The target is a type III pantothenate kinase from Bacteroidota, possibly just one domain of it, and the starting design is a 69-residue minibinder.

Target sequence: MILIVDIGNTKTKLVWFKNNKPFKSAAFINTNFREFAVQARQYPFTSGIISCVKPTSESYKKWAKKNQLFFLSHNSKLPIKNLYQTPHTLGNDRLAAVVGAQELYPQKNILIIDAGTCITYDILTAKKEYLGGAISPGIYLRLKALHTFTGKLPLVSAKHKMHNLTGNNTQSSILSGVYNGTISEMDSIINKYHSVYKNLTVILTGGDAPYFEKALKNRIFARPELVITGLYKIFTLNNGK

Starting design: MDKLFGKVPAEKRIEEFEKLEEQYPIAEVLEVKEDDNGNIYIFYRLEDGSVLKLYEDGTIEIIEDYKKD

In silico complex, binder last:
């Protein structure tokens, strides 16, 4: 059994693979190392891979070495050509999602959208060339920014539904601008990529994917397993190294 | 090996888990506990609805009155 670890900005996901297939999974809000290590004991494993979007502590490094997990880096063997001009600054989650997209939809032009804490857009060509993309704030970050960087706007809780185009109070004005603006951004960016790439496949992942799957006008393929699929492929290509 | 990670090699734990799952198909993990000596105990809900406690040494116990504190 192989352990796949995805440590995002907000949540940690664990997936145990058995016989080259997902077996069991766990997900939790990011926590301290000791609670992480307890959660990793749910099922046995011999080796694995960690993707982390933040600097890791010495405890995580020691634990990973002891359990034969390696950290995904820009120097890992990949099934794609990375044309990002600064590959060492590329988030490991973006890299893993691109590899996952290649695995699920080989020989396609693919736009990958990860709707999480950030919204990321990434373009992979049918020739397996990763060209880069864009980073935009997710729903929560947009709501928080309106509160944090203004004098009087309240912190509005996320409400994943369709909102009236015209808000009639401060809360509904904020919700309209954040939700309708984000939907319009995504649909417009998708339309622009369709105009450049023939037979484009659009993949949506991340915690907010279920909302945008229903809200977007464009056809998309929701793949919540995209990052995990990518990490498993990278693990196998590197022989657990 | 450290108490947090247990003493049993991973390959042996895999073998024991596979034998356990053949006899007792696991539906979910209820709890992972560490005692004062650093021994790990895992509580599984089985597919038949019963609760199995797995000790670090591979011994098992069917729990009739499982309560999560």
């Amino acid at each position: 059994m192989i352990l796949i670890v995805d440590i995002g900005n907000t949540k940690t996901k664990l997936v145990w693979f058995k016989n080259n297939k997902p077996f069991k999974s766990a997900a939790f809000i990011n926590t301290n190392f000791r609670e992480f290590a307890v959660q990793a004991r749910q099922y046995p494993f011999t080796s694995g891979i960690i993707s982390c979007v933040k600097p890791t502590s010495e405890s995580y490094k020691k634990w990973a070495k002891k359990n034969q997990l390696f950290f995904l880096s820009h120097n890992s063997k990949l099934p794609i050509k990375n044309l990002y001009q600064t590959p060492h600054t590329l988030g490991n989650d973006r890299l893993a999602a691109v590899v996952g997209a290649q695995e699920l939809y080989p020989q396609k032009n693919i736009l990958i959208i990860d709707a999480g804490t950030c919204i990321t857009y990434d373009i992979l060509t049918a020739k397996k060339e990763y060209l880069g993309g864009a980073i935009s704030p997710g729903i929560y970050l947009r709501l928080k920014a309106l509160h944090t960087f203004t004098g009087k706007l309240p912190l509005v809780s996320a409400k994943h539904k369709m909102h009236n185009l015209t808000g009639n109070n401060t809360q509904s004005s904020i919700l309209s601008g954040v939700y309708n603006g984000t939907i319009s951004e995504m649909d417009s960016i998708i339309n622009k990529y369709h105009s450049v790439y023939k037979n484009l496949t659009v993949i949506l992942t991340g915690g907010d994917a279920p909302y945008f799957e229903k809200a977007l006008k464009n056809r998309i393929f929701a793949r919540p397993e995209l990052v995990i699929t990518g990490l498993y492929k990278i693990f196998t290509l590197n022989n657990g190294k | 090996m450290d108490k947090l990670f247990g003493k049993v090699p991973a390959e042996k734990r895999i073998e024991e888990f596979e034998k356990l799952e053949e006899q007792y198909p696991i539906a979910e993990v209820l709890e992972v506990k560490e005692d004062d000596n650093g021994n790990i105990y895992i509580f599984y809900r089985l597919e038949d609805g019963s609760v199995l406690k797995l000790y670090e040494d591979g011994t098992i116990e069917i729990i009739e009155d499982y309560k999560k504190d």

The binder's first helix lies across target Met1, Phe23 and the loop running from Tyr43 to Thr46. Its first two strands meet target Val38, Arg41, Gln42 and Tyr43, and salt bridges reach target Lys18 and Arg34. Every structure and effect on binding described here comes from computation, not experiment.

Each design edits the incumbent, the best binder so far, and is compared with it.

## Design 1: position 29

Binder Val29, on the first strand, packs against target Gln42 and Tyr43. What does changing valine 29 to alanine do to binding?

Prediction: It enhances binding. Alanine keeps both contacts and adds a backbone hydrogen bond to target Tyr43, probably because a smaller side chain lets the strand draw closer. This becomes the incumbent.

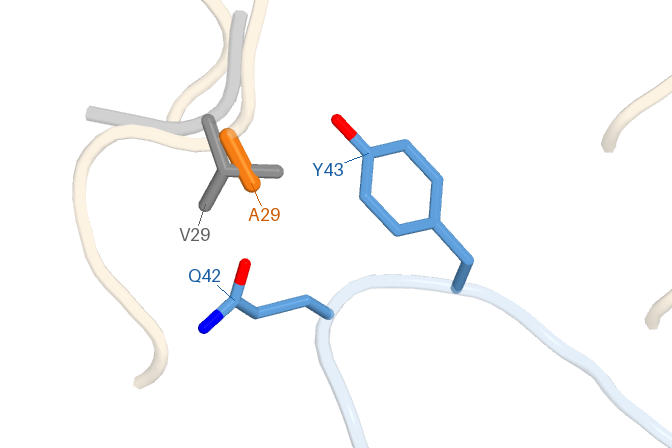
Valine 29 to alanine beside target Gln42 and Tyr43, with the old side chain gray, the new one orange and target residues blue. In every panel, a dashed line is a polar contact in that particular model; the text follows the consensus of the predictions, so the two can differ.

## Design 2: position 14

In the binder's first helix, Ile14 rests on target Pro44, Phe45 and Thr46. Would isoleucine 14 to valine help or hurt the interaction?

Prediction: It helps. Valine holds those contacts and also touches target Met1, though binder Ala27 loses its backbone hydrogen bond to target Lys24. The shorter side chain may seat the helix more comfortably. The edit is carried forward.

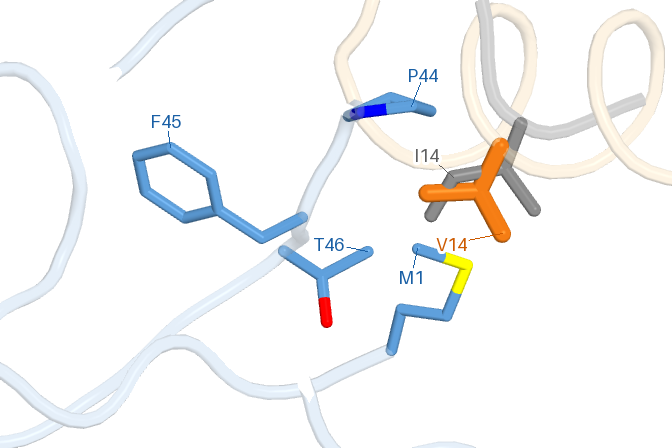
Isoleucine 14 to valine, with target Met1, Pro44, Phe45 and Thr46.

## Design 3: position 11

Binder Glu11, in the same helix, leans on target Thr46. Does glutamate 11 to proline do anything to binding?

Prediction: Yes, it weakens it. Proline still touches target Thr46, and the binder's Ala27 hydrogen bond returns. The cost may lie in the helix itself, since proline stiffens the backbone and lacks an amide hydrogen. The incumbent stays.

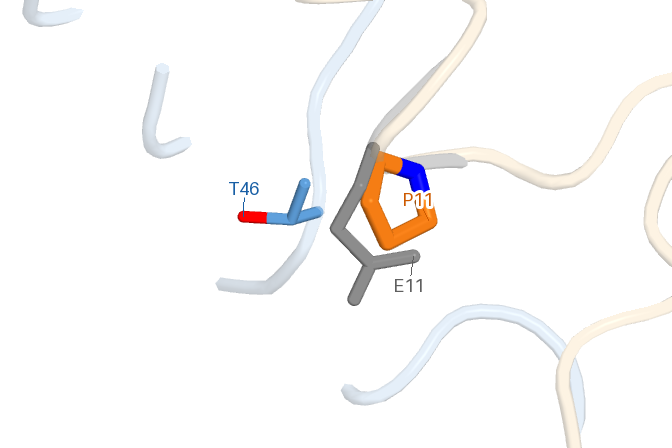
Glutamate 11 to proline, next to target Thr46.

## Design 4: positions 26, 27, 40 and 44

This design combines isoleucine 26 to lysine, alanine 27 to tryptophan, isoleucine 40 to glutamate and tyrosine 44 to tryptophan. Binder Ile26 makes a backbone hydrogen bond to target Lys24, which Ala27 grazes. Binder Ile40 packs on target Arg41, while Tyr44 contacts target Tyr43 and hydrogen-bonds to the Gln42 backbone. Is the set positive, negative or null for affinity?

Prediction: Strongly negative, most likely. No reliable bound arrangement emerges. Two tryptophans could crowd the interface, but no single edit can be blamed, and all are dropped.

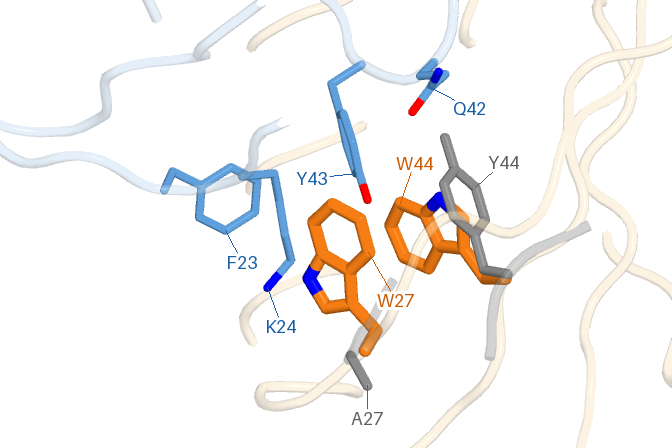
Alanine 27 to tryptophan and tyrosine 44 to tryptophan, overlaid on the earlier pose with target Phe23, Lys24, Gln42 and Tyr43.

## Design 5: position 40

Binder Ile40 sits on the second strand, against target Arg41. How does isoleucine 40 to valine alone affect binding?

Prediction: It leaves binding about unchanged. Valine reaches the same arginine, so the extra carbon seems dispensable. The incumbent keeps isoleucine.

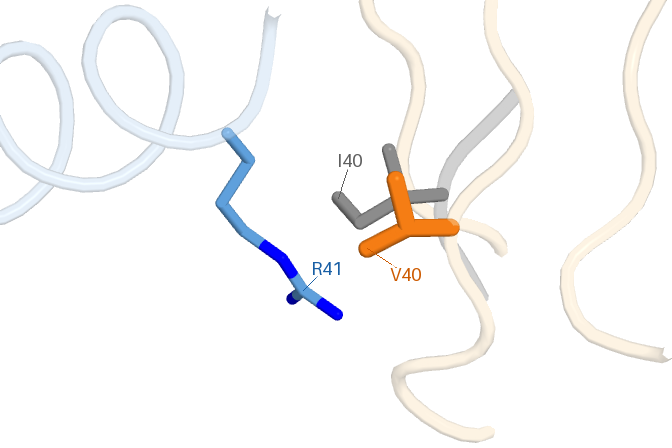
Isoleucine 40 to valine, beside target Arg41.

## Design 6: positions 5, 14, 57 and 62

Binder Phe5 brushes target Arg41, Val14 contacts target Met1 and Pro44 through Thr46, and binder Asp57 and Ile62 have no consistent partner. Would phenylalanine 5 to leucine, valine 14 to isoleucine, aspartate 57 to asparagine and isoleucine 62 to leucine together help or hurt?

Prediction: They hurt. Ile14 loses target Met1, the other three make no lasting contact, and the binder's Ala27 bond reappears. Undoing Design 2 is a plausible cause, though it isn't isolated here. None is kept.

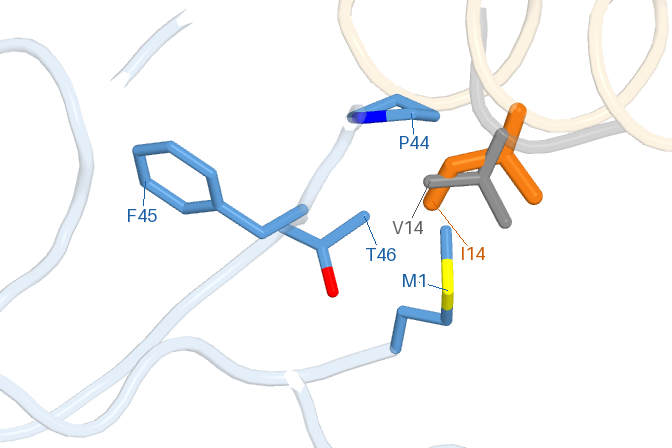
Valine 14 to isoleucine, with target Met1, Pro44, Phe45 and Thr46.

## Design 7: position 32

On the binder's first strand, Val32 packs against target Val38 and Gln42. Does valine 32 to alanine change binding at all?

Prediction: Not really, it's neutral. Alanine gives up target Gln42 but gains a backbone hydrogen bond to Gln39. Binder Glu34 and Ile40 now touch target Val38, and the Ala27 bond returns. Gains and losses may cancel, and the incumbent stands.

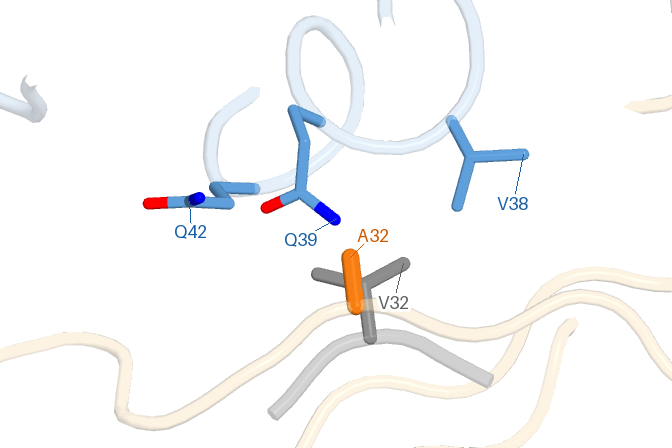
Valine 32 to alanine, among target Val38, Gln39 and Gln42.

## Design 8: position 18

Glu18, in the binder's first helix, lies against target Lys18. Is glutamate 18 to arginine positive, negative or null for affinity?

Prediction: Negative, most likely. The arginine finds no stable contact, and binder Arg13 ends up near the like-charged target Arg41, although the Ala27 bond forms. Replacing an acid with a base beside a lysine probably turns attraction into repulsion. Glutamate stays.

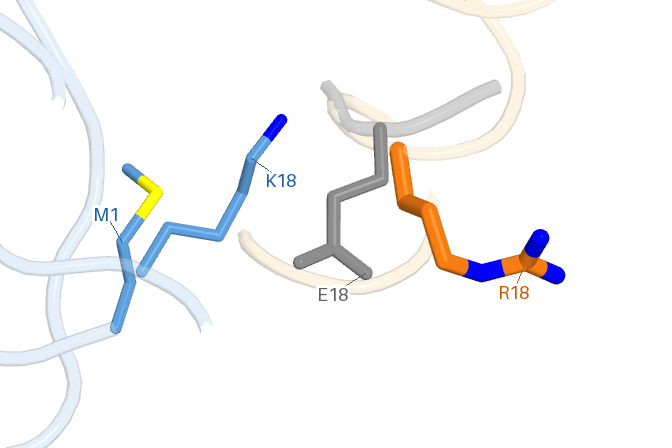
Glutamate 18 to arginine, near target Met1 and Lys18.

## Design 9: position 44

Binder Tyr44, on the second strand, packs on target Tyr43 and hydrogen-bonds to the backbone of target Gln42. What does tyrosine 44 to phenylalanine do to binding?

Prediction: It impairs binding severely. The ring still meets target Tyr43, but the hydrogen bond is gone. Since only the hydroxyl is removed, that bond looks like a key anchor. Tyrosine stays.

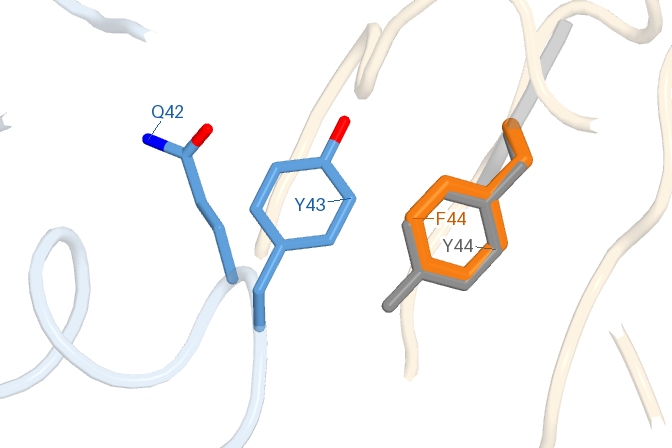
Tyrosine 44 to phenylalanine, with target Gln42 and Tyr43.

## Design 10: position 40

Back at binder Ile40, which rests on target Arg41, would isoleucine 40 to phenylalanine help or hurt?

Prediction: Neither, really. The ring packs on the same arginine, and the binder's Ala27 bond returns. There seems to be room for bulk but no reward, so the edit is dropped.

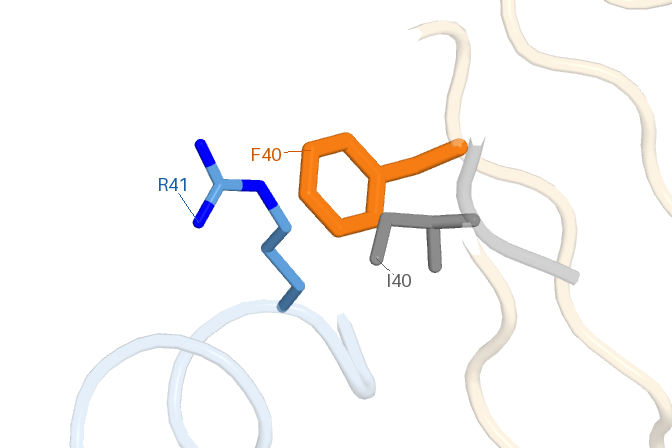
Isoleucine 40 to phenylalanine, against target Arg41.

## Design 11: position 29

Binder Ala29 touches target Gln42 and Tyr43, with a backbone hydrogen bond to the latter. Does alanine 29 to isoleucine do anything to binding?

Prediction: Yes, it weakens it greatly. Isoleucine retains only target Gln42, losing both the packing and the bond to Tyr43. Its bulk probably props the strand away. Alanine stays.

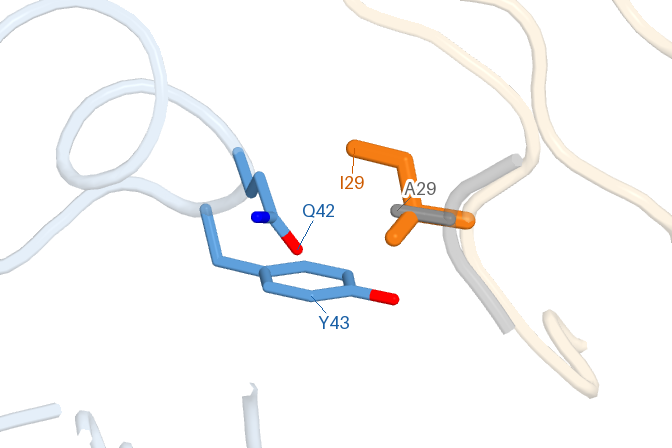
Alanine 29 to isoleucine, facing target Gln42 and Tyr43.

## Design 12: positions 16, 29, 57 and 62

The edits are glutamate 16 to glutamine, alanine 29 to valine, aspartate 57 to asparagine and isoleucine 62 to leucine. Of the old residues, only Ala29 consistently touches the target, at Gln42 and Tyr43. Is the combination positive, negative or null for affinity?

Prediction: Very negative, most likely. Valine touches both target residues but forfeits the backbone hydrogen bond, and the other three remain out of contact. Designs 1 and 11 make valine the leading suspect, without clearing the rest. The incumbent holds.

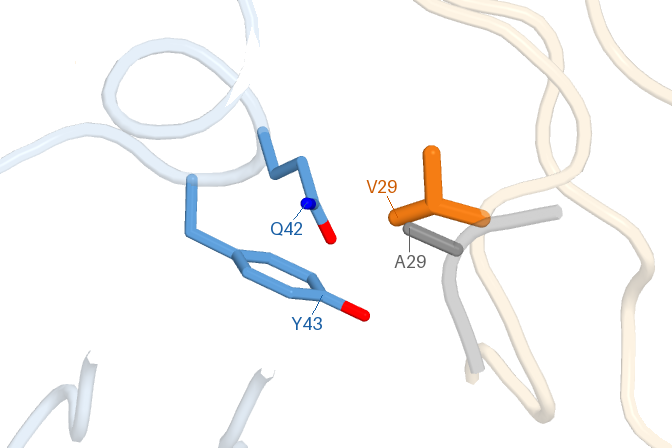
Alanine 29 to valine, with target Gln42 and Tyr43.

## Design 13: position 34

Glu34, on the binder's first strand, forms a salt bridge with target Arg34. How does glutamate 34 to leucine affect binding?

Prediction: It leaves binding much the same. Leucine loses the bridge and only skims target Val38, while the binder's Ala27 bond returns. The bridge may be worth little because water competes for both charges. The edit isn't kept.

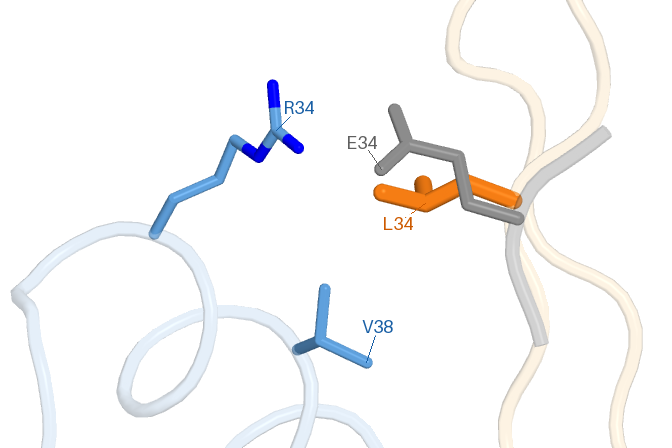
Glutamate 34 to leucine, near target Arg34 and Val38.

## Design 14: position 40

Binder Ile40 still packs on target Arg41. Would isoleucine 40 to tyrosine help or hurt?

Prediction: Neither, really. Tyrosine keeps that contact, again with the binder's Ala27 bond restored, and its hydroxyl finds no target partner. The arginine's flexible side chain may adapt to various shapes. Isoleucine remains.

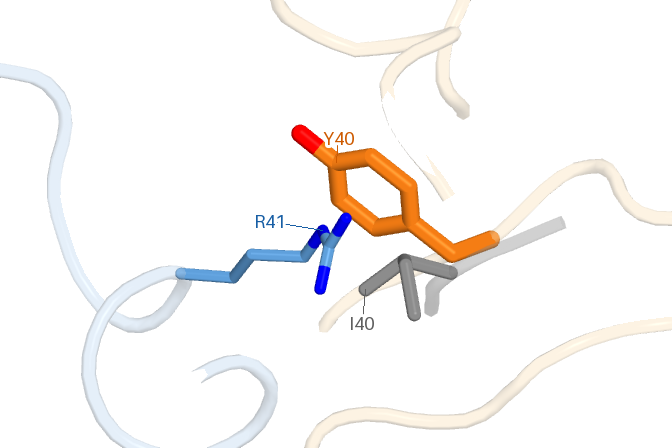
Isoleucine 40 to tyrosine, beside target Arg41.

## Design 15: position 21

In the binder's first helix, Glu21 forms a salt bridge with target Lys18 and packs on target Phe23. Does glutamate 21 to tyrosine alter binding?

Prediction: Not really, it's neutral. The bridge goes, the Phe23 contact stays, and the binder's Ala27 bond reappears. Aromatic packing may make up for the lost charge pair. The incumbent is unchanged.

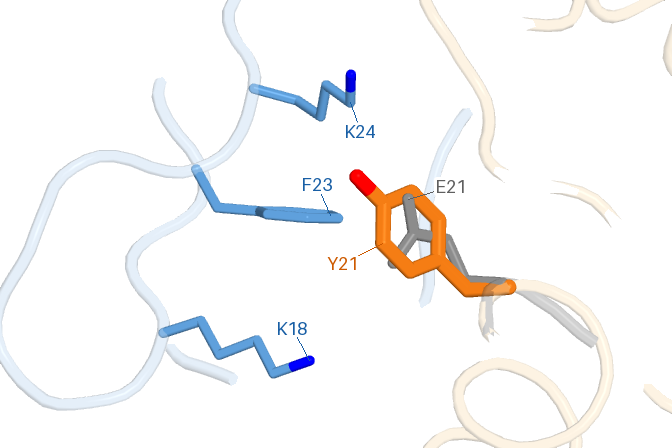
Glutamate 21 to tyrosine, with target Lys18, Phe23 and Lys24.

## Design 16: position 17

Phe17 projects from the binder's first helix onto target Met1, Phe23, Tyr43 and Pro44. Is phenylalanine 17 to lysine positive, negative or null for affinity?

Prediction: Heavily negative, most likely. The binder no longer has a dependable modelled position on the target. Lysine presumably can't fill this hydrophobic patch as a ring does, and burying its charge is costly. Phenylalanine stays.

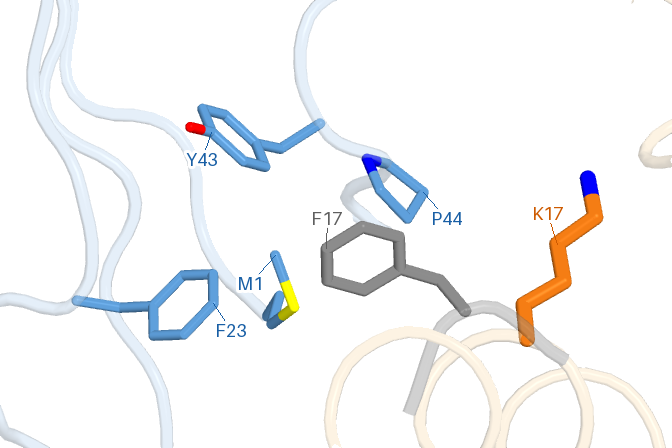
Phenylalanine 17 to lysine, placed on the earlier pose with target Met1, Phe23, Tyr43 and Pro44.

## Design 17: positions 5, 32, 42 and 64

Binder Phe5 grazes target Arg41, Val32 packs on target Val38 and Gln42, Ile42 also touches that glutamine, and Glu64 has no regular partner. What do phenylalanine 5 to proline, valine 32 to alanine, isoleucine 42 to threonine and glutamate 64 to lysine together do to binding?

Prediction: They enhance binding, and the binder shifts. Pro5 packs on target Arg34 and Val38. Ala32 keeps valine's contacts and adds target Gln39, with a backbone hydrogen bond. Thr42 stays on target Gln42, and Lys64 remains free.

Elsewhere, binder Lys3 gains a backbone hydrogen bond to target Arg34, and Leu4 settles against target Phe33 and Trp63. In exchange, binder Glu11 leaves target Thr46, and Val14 leaves target Met1 and Phe45. Better seating of the N-terminal loop may explain the gain, but no single edit earns the credit, and Ala32 alone was neutral. All four are carried forward.

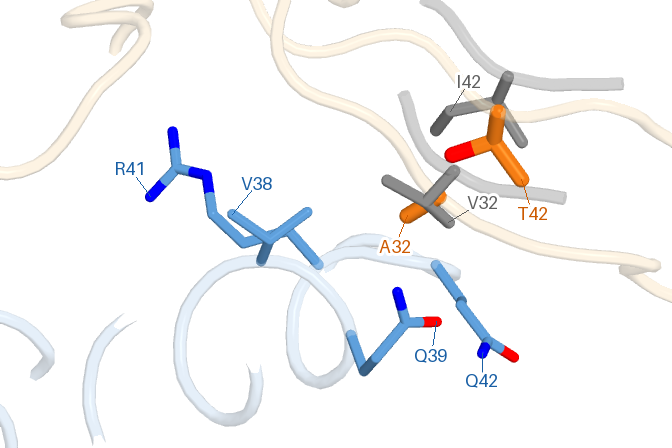
Valine 32 to alanine and isoleucine 42 to threonine, with target Val38, Gln39, Arg41 and Gln42.

## What this target wants

Design 17 is the best overall, with a confidently modelled interface and predicted binding far better than the start's. It carries Pro5, Val14, Ala29, Ala32, Thr42 and Lys64.

Final design: MDKLPGKVPAEKRVEEFEKLEEQYPIAEALEAKEDDNGNIYTFYRLEDGSVLKLYEDGTIEIIKDYKKD

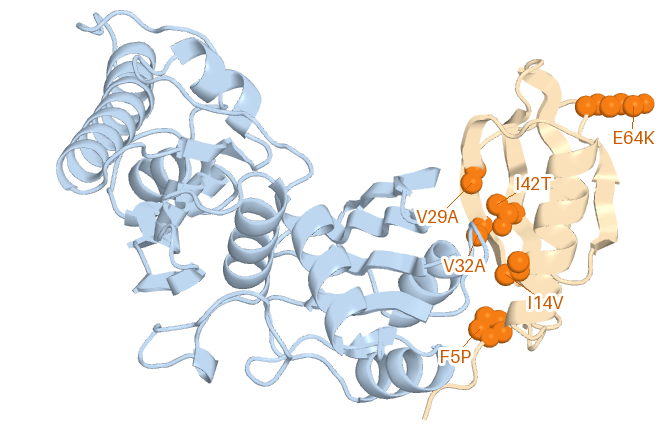
The whole final complex, with the target pale blue, the binder pale orange and side chains that differ from the start as orange spheres.

The predictions favor a binder anchored around target Tyr43. That means phenylalanine at binder position 17 for the hydrophobic patch, tyrosine at 44 to hydrogen-bond to the target Gln42 backbone, and a small alanine at 29 so the strand can approach. They prefer valine to isoleucine at 14 and, as part of a combined change, an N-terminal loop packed against target Phe33, Val38 and Trp63.

Binder position 40 accepts valine, isoleucine, phenylalanine or tyrosine, and the salt bridges from 21 and 34 can each be traded away at little predicted cost. The models argue against proline at 11, lysine at 17, arginine at 18, branched side chains at 29 and losing the hydroxyl at 44.